# Shaping a minibinder for a RelE/ParE family toxin

The surface this 92-residue binder covers spans helices and neighboring strands of its target, a bacterial type II toxin-antitoxin system toxin of the RelE/ParE family. Every structure here is modeled, so each effect on binding is a prediction, not a measurement.

Target sequence: MNGWQLRFDKKAFRSLEKLSKPDRLRVRRFVDERLLSMDNPRALGKPLTGGLSGLWRYRIGNIRLVAQIRDDELIILVLKLGHRKEIYR

Starting binder: DSNILLAFFSKESTPLNIKDEKELDKFIEKLPEKKREEVKKVLEKYLSKGEEFLLYVIKHKGKNYLAIFKIEEEKNKNIPIIVLSDVILLDQ

This is the structural model for those sequences.
């Protein structure tokens, strides 16, 4: 049932690399234990609107994750990742 | 490859900056002798292509691996995506 796979664009991957090791572990736990384990990955997030329609934002403590969800491929593509202040840049 | 990507998230990855043959040779000299030719051949392949790639040493379940990520563009060419291209056991 839960065949969802996580992918990262280049920018989001670089942001993940810059996180502290404890913050990276928080992201991993959220992804493993909540995001990828659910039948509906949208349930934990908020939809974005306007020019970002179709994207979803997730909160992991002070870390924000923005993703595109591709139902036909079962892919969650992470487009932005970072602390709240950084996600707007 | 999901487990290797998630191990990278957890804590045990070290980026490598290998841009040319000098840096390659320095890295290769640190490896067990039996791994030197294999790793050198693989990395020379990536260096010769001129494509962008990312290198990490990742410790996973007590073993060290060289992970090589490529940057691929999707069909519509709007989003560069990180894809795990090769994983090589370094025997550490």
């Amino acid at each position: 049932m839960n065949g969802w796979q996580l992918r990262f664009d280049k920018k989001a991957f670089r942001s993940l690399e810059k996180l502290s090791k404890p913050d990276r572990l928080r992201v991993r736990r959220f992804v493993d234990e909540r995001l990828l384990s659910m039948d509906n990955p949208r349930a934990l997030g908020k939809p974005l609107t306007g020019g970002l329609s179709g994207l979803w934002r997730y909160r992991i403590g002070n870390i924000r994750l923005v993703a595109q969800i591709r139902d036909d491929e079962l892919i969650i593509l992470v487009l932005k990742l970072g602390h709240r202040k950084e996600i707007y840049r | 490859d999901s487990n290797i990507l998630l191990a990278f998230f957890s804590k045990e990855s070290t980026p490598l900056n290998i841009k040319d043959e000098k840096e390659l040779d320095k890295f290769i000299e640190k490896l067990p002798e039996k791994k030197r030719e294999e790793v050198k051949k693989v990395l020379e392949k990536y260096l010769s292509k001129g494509e962008e790639f990312l290198l990490y040493v990742i410790k996973h379940k007590g073993k060290n691996y060289l992970a090589i990520f490529k940057i691929e563009e999707e069909k519509n060419k709007n989003i560069p995506i990180i894809v795990l291209s090769d994983v090589i056991l370094l025997d550490q």

All edits are to the binder. Each trial is compared with the reference, the best design so far, which is initially the starting binder.

## Trial 1

Problem: What happens to binding with leucine in place of Ala7 and histidine in place of Phe8?

Solution: Predicted binding decreases. Both positions lie in the binder's first helix. Neither the starting binder nor this variant docks reliably, so contacts cannot explain the drop.

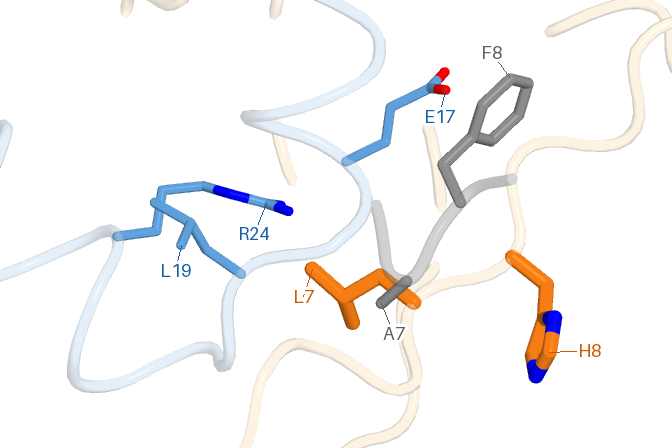
Leucine for Ala7 and histidine for Phe8 near target Glu17, Leu19 and Arg24, with the old binder laid onto the new pose, old side chains gray, new ones orange and target residues blue. Here and below, any dashes link polar atoms that lie close in one sampled model; a bond that most other predictions lack is treated as absent in the text.

## Trial 2

Problem: Would phenylalanine in place of Leu6 and glycine in place of Leu54 be a gain or a loss?

Solution: A predicted loss. The first helix gains bulk and the second strand loses a side chain. Glycine can loosen a strand, but the binder's placement remains too uncertain to assign a cause.

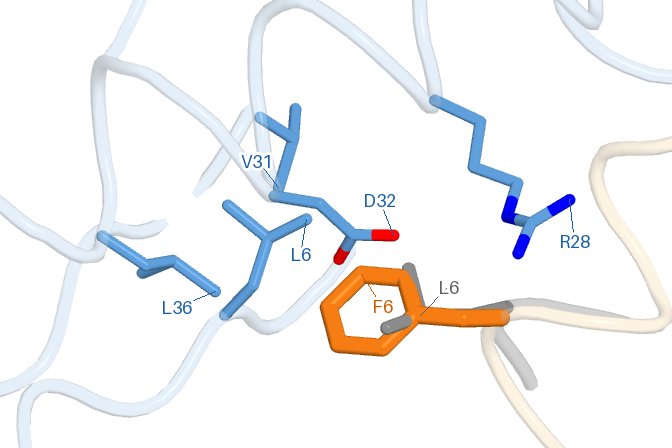
Phenylalanine for Leu6, with target Arg28, Asp32 and Leu36.

## Trial 3

Problem: Do arginine in place of Leu5, leucine in place of Phe8 and valine in place of Ile82 help or harm?

Solution: They help, by prediction, and the binder now has a credible pose. In the first helix, Arg5 forms a salt bridge with target Asp32 and touches target Leu36, while Leu8 rests against target Phe8, Phe13 and Leu16. In the fourth strand, Val82 makes a backbone hydrogen bond with target Phe8 and lies against target Lys10 and Phe13. No edit can be credited alone; all three enter the reference.

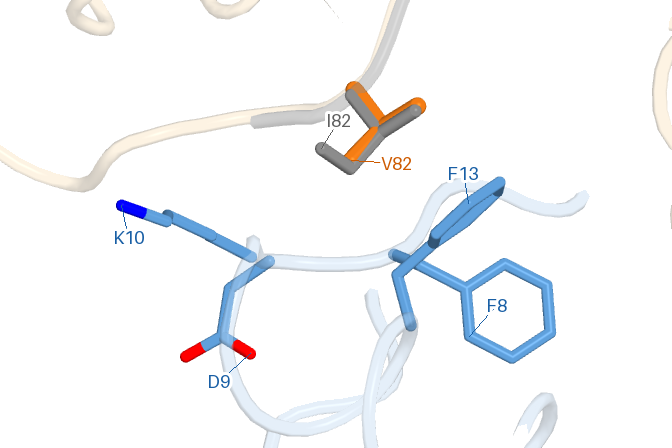
Valine for Ile82, with target Phe8, Lys10 and Phe13.

## Trial 4

Problem: In what direction, if any, would arginine in place of Pro15 and leucine in place of Val82 move binding?

Solution: Sharply downward in the model, with no dependable pose left. In the reference, first-strand Pro15 touches target Glu17 and Val82 pairs with the target's backbone. Leucine suits strands less well than valine, though either edit could be responsible.

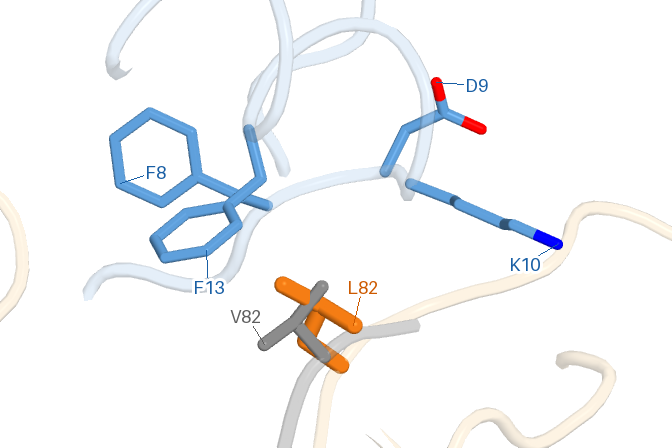
Leucine for Val82, with target Phe8, Lys10 and Phe13.

## Trial 5

Problem: Suppose we introduce valine in place of Ile4 and leucine in place of Glu52. What happens to binding?

Solution: Computed binding decreases, and the docking becomes uncertain. Ile4, in the first helix, has no lasting target contact in the reference, but loop residue Glu52 forms a salt bridge with target Lys10. Leucine cannot supply that charge, which may explain the drop.

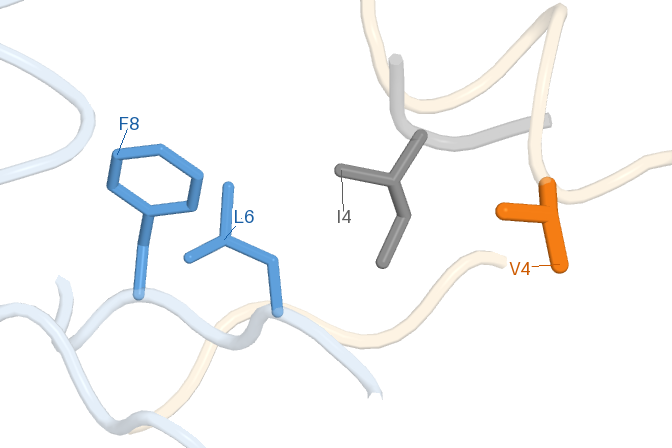
Valine for Ile4 near target Leu6 and Phe8, with the variant laid onto the earlier pose.

## Trial 6

Problem: Are glutamine in place of Phe9, arginine in place of Tyr56 and threonine in place of Val82 a gain or a loss?

Solution: A large predicted loss, leaving no trustworthy pose. In the reference, first-helix Phe9 covers target Leu16, Val27 and Arg28, second-strand Tyr56 touches target Phe13 and hydrogen-bonds to target Glu17, and Val82 also meets target Phe13. Making all three more polar probably undermines the hydrophobic packing.

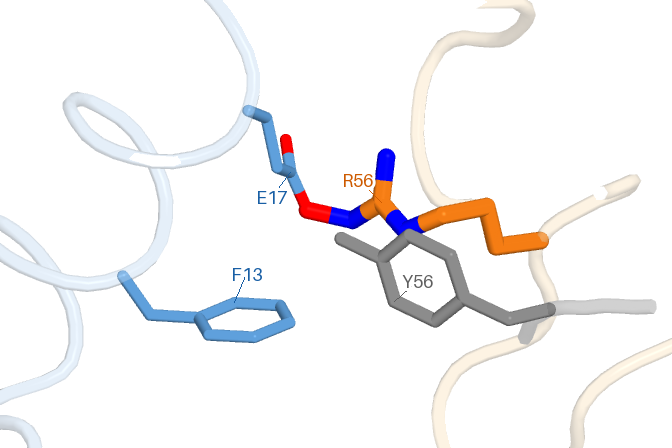
Arginine for Tyr56, with target Phe13 and Glu17.

## Trial 7

Problem: Plainly, do leucine in place of Pro15 and valine in place of Ile79 help or harm?

Solution: They are predicted to harm greatly, and the pose becomes unreliable. Leucine removes the rigid ring beside target Glu17, while valine shortens a loop side chain that reaches target Leu77. Either change might matter.

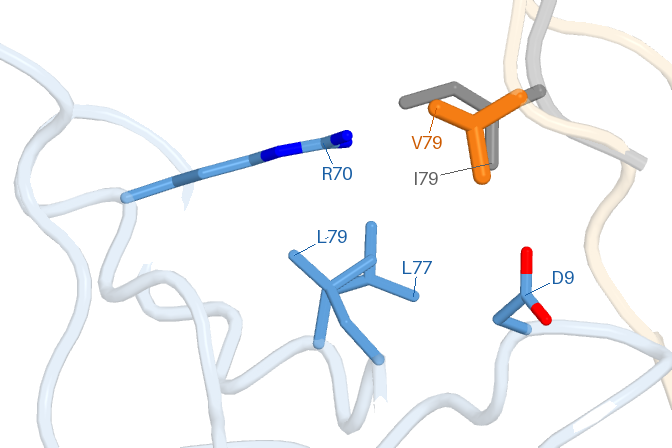
Valine for Ile79, with target Arg70, Leu77 and Leu79.

## Trial 8

Problem: Which way, if at all, would aspartate in place of Lys11 and glycine in place of Pro80 move binding?

Solution: Strongly upward in the model. First-strand Asp11 keeps a backbone hydrogen bond to target Lys21 and removes a like charge, though contact with target Leu25 goes. Fourth-strand Gly80 stops packing against target Lys10 but keeps their backbone bond and adds a hydrogen bond to target Asp9, plausibly through the amide hydrogen that proline lacks. Binder Arg5 leaves target Leu36. Both edits join the reference, their separate shares unknown.

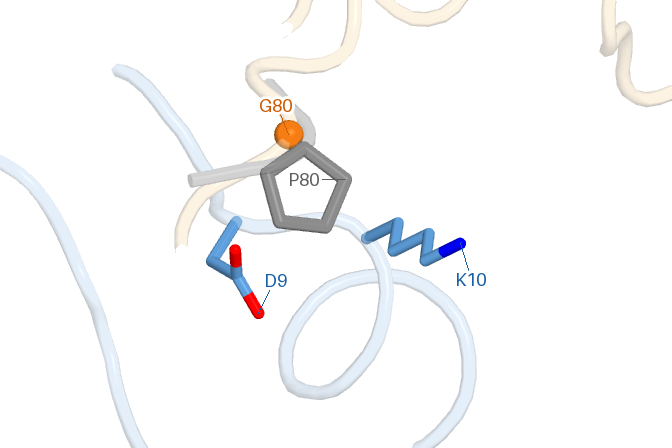
Glycine for Pro80, with target Asp9 and Lys10.

## Trial 9

Problem: What happens to binding with asparagine in place of Asp11 and methionine in place of Glu73?

Solution: Predicted binding decreases. Asn11 retains the backbone bond to target Lys21, third-strand position 73 makes no lasting contact either way, and binder Val82 slips off target Lys10. Removing negative charge beside this basic surface may be the cost.

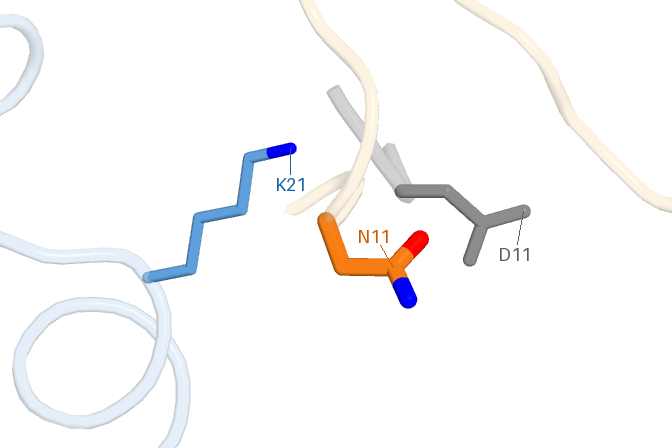
Asparagine for Asp11, with target Lys21.

## Trial 10

Problem: Would leucine in place of Ser13 be a gain or a loss?

Solution: A predicted gain. This first-strand serine has no stable partner, whereas leucine reaches target Leu16, likely extending the hydrophobic interface. Nearby, binder Ser10 gains hydrogen bonds to target Arg24, and Asp11 trades its backbone bond to target Lys21 for a salt bridge. This single edit passes into the reference.

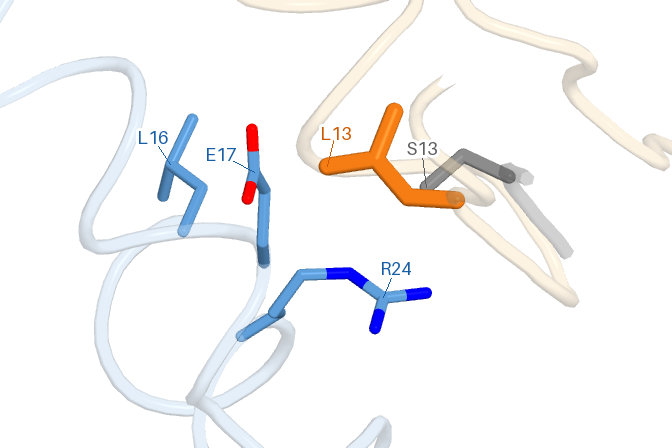
Leucine for Ser13, with target Leu16, Glu17 and Arg24.

## Trial 11

Problem: Do asparagine in place of Arg5 and isoleucine in place of Gly80 help or harm?

Solution: They harm substantially, by prediction. Short, neutral Asn5 only grazes target Asp32, so the salt bridge disappears. Ile80 leans on target Lys10 and keeps that backbone bond but loses the one to target Asp9, and binder Ile79 parts from target Leu79. The added packing apparently cannot offset these losses.

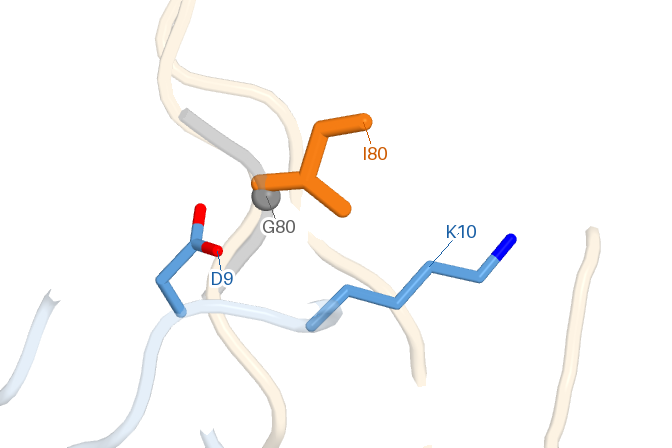
Isoleucine for Gly80, with target Asp9 and Lys10.

## Trial 12

Problem: In what direction, if any, would histidine in place of Phe9 and lysine in place of Ile71 move binding?

Solution: Steeply downward in the model. His9 keeps the contact with target Arg28 and adds a hydrogen bond to target Asp32. Third-strand Lys71 touches target Lys10, as isoleucine does, but brings two positive charges together. Repulsion is the likelier cause.

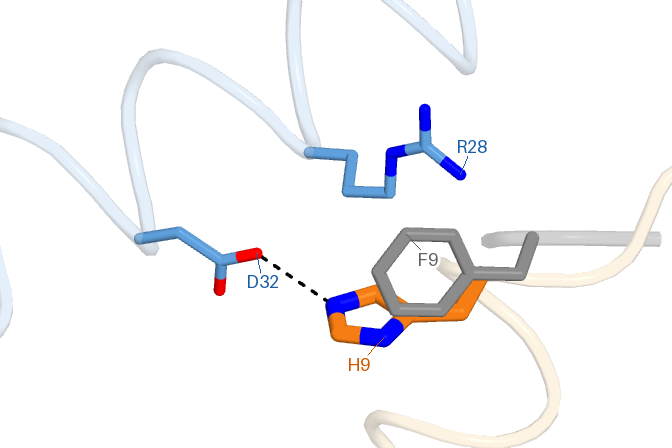
Histidine for Phe9, with target Arg28 and Asp32.

## Trial 13

Problem: Suppose we introduce glycine in place of Ala7 and tyrosine in place of Phe9. What happens to binding?

Solution: Predicted binding stays about the same. Gly7 keeps a backbone bond to target Arg24 but no longer touches target Phe13, and binder Ser10 loses a hydrogen bond to target Arg24. Tyr9 stays against target Arg28 and adds a hydrogen bond to target Asp32. These changes may cancel, and the reference stands.

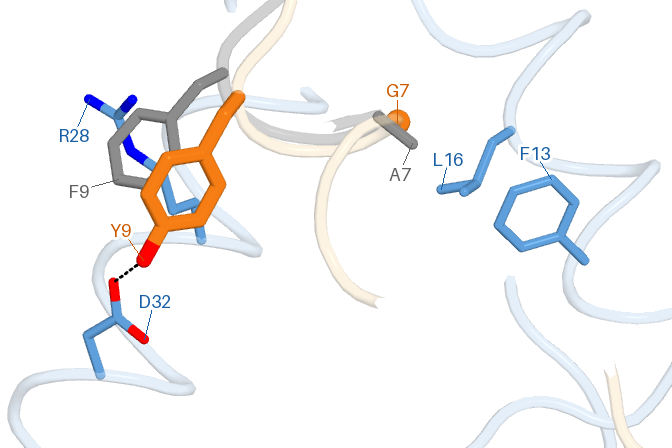
Glycine for Ala7 and tyrosine for Phe9, with target Phe13, Arg28 and Asp32.

## Trial 14

Problem: Would alanine in place of Pro15, histidine in place of Gly80 and isoleucine in place of Val82 be a gain or a loss?

Solution: A predicted loss. His80 and Ile82 preserve their predecessors' contacts, but Ala15 scarcely reaches target Glu17. Binder Ser10 also loses a bond to target Arg24, and Ile79 leaves target Leu79. The fit seems looser, with no single edit clearly responsible.

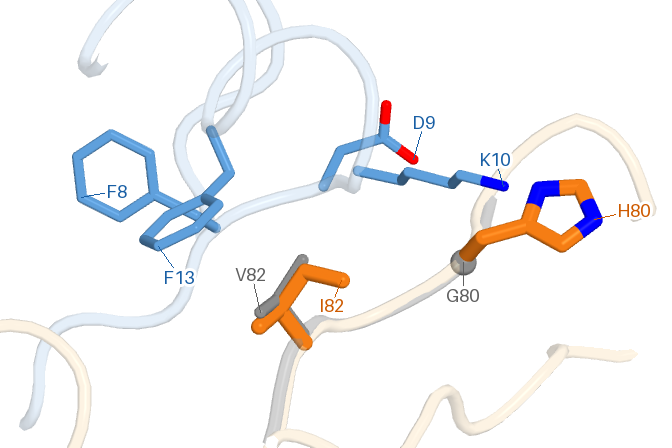
Isoleucine for Val82 and histidine for Gly80, with target Phe8, Asp9, Lys10 and Phe13.

## Trial 15

Problem: Plainly, do histidine in place of Pro15 and lysine in place of Ile79 help or harm?

Solution: They are expected to harm. Lys79 gives up packing against target Leu77 and Leu79 and sits near target Arg70, probably an unfavorable pairing of charges. His15's contact and binder Tyr56's hydrogen bond both move from target Glu17 to target Arg14. Binder Leu54 gains contact with target Lys10, but Gly80 loses its bond to target Asp9.

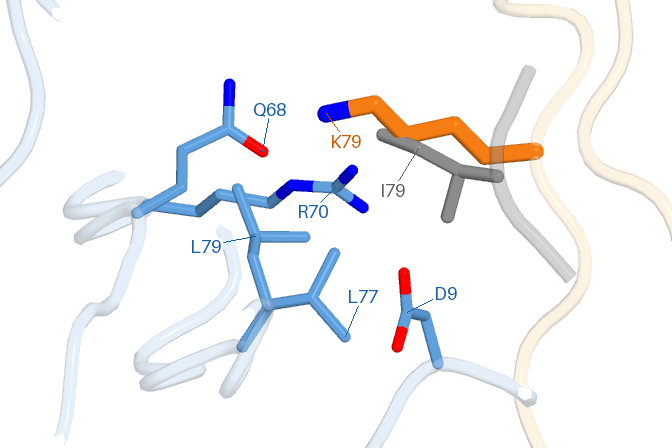
Lysine for Ile79, with target Arg70, Leu77 and Leu79.

## Trial 16

Problem: Which way, if at all, would asparagine in place of Leu8 and alanine in place of Glu74 move binding?

Solution: Far downward in the model. Leu8 nestles among target Leu16, Val27 and Arg28 in the reference, while polar Asn8 holds no contact. Ala74 forfeits a loop salt bridge to target Arg70. The binder shifts, bringing Phe9 onto target Phe8 and Leu16 and breaking Arg5's bridge to target Asp32. Two anchors seem to go at once.

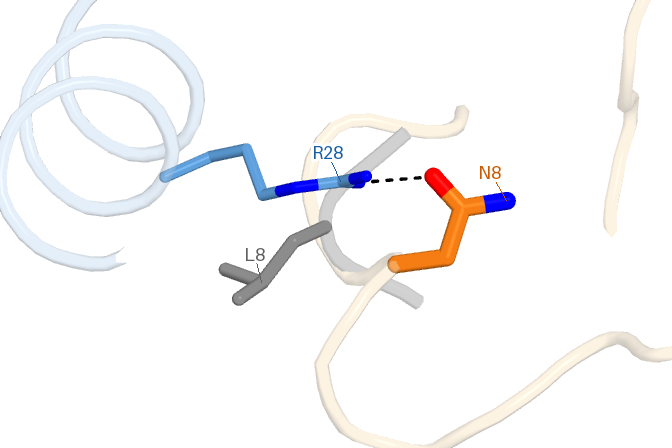
Asparagine for Leu8 near target Arg28, with the old binder laid onto the new pose.

## Trial 17

Problem: What happens to binding with leucine in place of Glu12?

Solution: Predicted binding essentially stays put. Both side chains at this first-strand position merely brush target Arg24, so their chemistry probably matters little. The reference is unchanged.

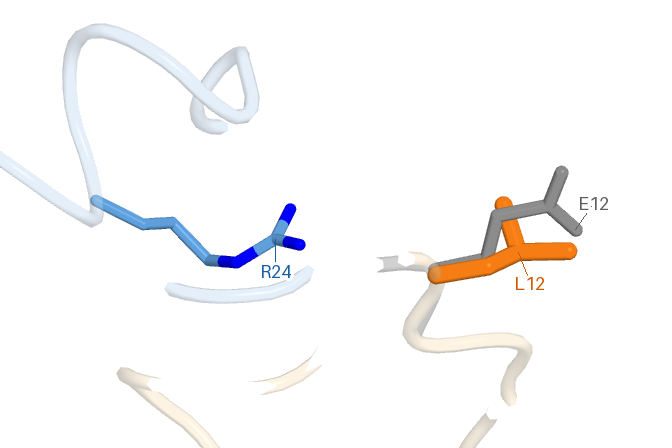
Leucine for Glu12, with target Arg24.

## Trial 18

Problem: Would alanine in place of Phe9 and arginine in place of Leu16 be a gain or a loss?

Solution: A predicted gain. Ala9 still touches target Arg28, and loop position 16 has no lasting contact before or after. Binder Arg5 gains packing against target Asp32 and Leu13 against target Arg24, while Ile79 leaves target Leu79. A smaller residue may let the helix settle closer, but the contacts cannot separate the edits. Both are kept.

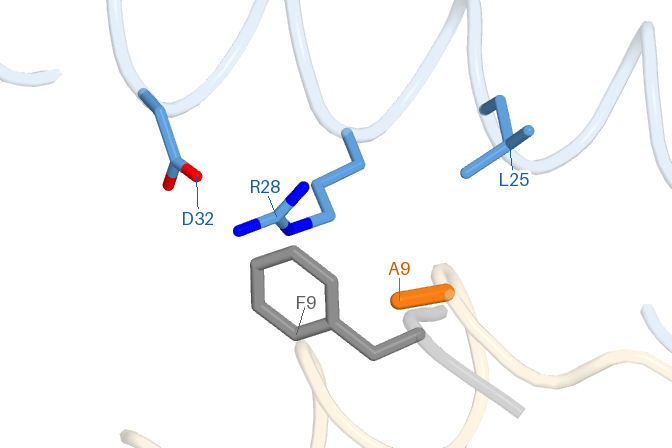
Alanine for Phe9, with target Leu25, Arg28 and Asp32.

## What this target wants

The best design combines the edits of trials 3, 8, 10 and 18. Its modeled interface is confident, and its predicted binding far exceeds the starting binder's.

Final binder: DSNIRLALASDELTPRNIKDEKELDKFIEKLPEKKREEVKKVLEKYLSKGEEFLLYVIKHKGKNYLAIFKIEEEKNKNIGIVVLSDVILLDQ

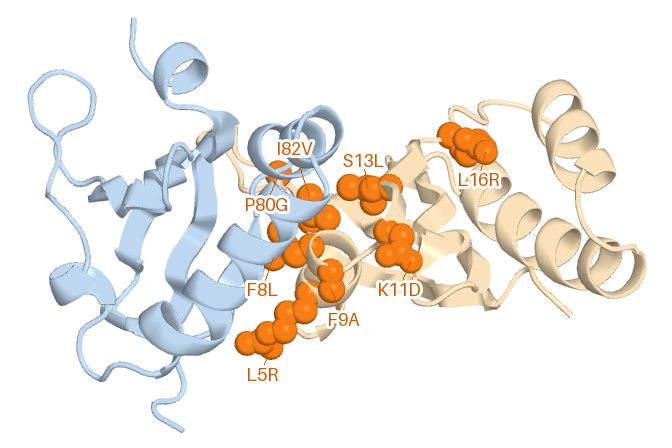
The final complex, with the target pale blue, the binder pale orange and side chains that differ from the start as orange spheres.

The predictions favor nonpolar cover for the target's helical face. Binder Leu8 and Leu13 meet target Leu16, while binder Ile4, Ala7, Leu54, Tyr56, Phe69 and Val82 surround target Phe13. Binder position 9 needs no aromatic ring, and position 12 tolerates either glutamate or leucine.

They also favor opposite charges around that patch: binder Arg5 with target Asp32, and binder Asp11, Glu52 and Glu74 with target Lys21, Lys10 and Arg70 respectively. Binder Ser10 and Tyr56 add hydrogen bonds to target Arg24 and Glu17. Along target residues 8 to 10, the favored arrangement is backbone pairing through binder Gly80 and Val82, with hydrophobic Ile79 against target Leu77.

The models argue against lysine at binder positions 71 and 79, a polar residue at 8, and removing the salt bridges. Every trial replacing binder Pro15 also lowers predicted binding. Since most edits are tested in combination, these preferences are inferences, with the clearest support for leucine at binder position 13.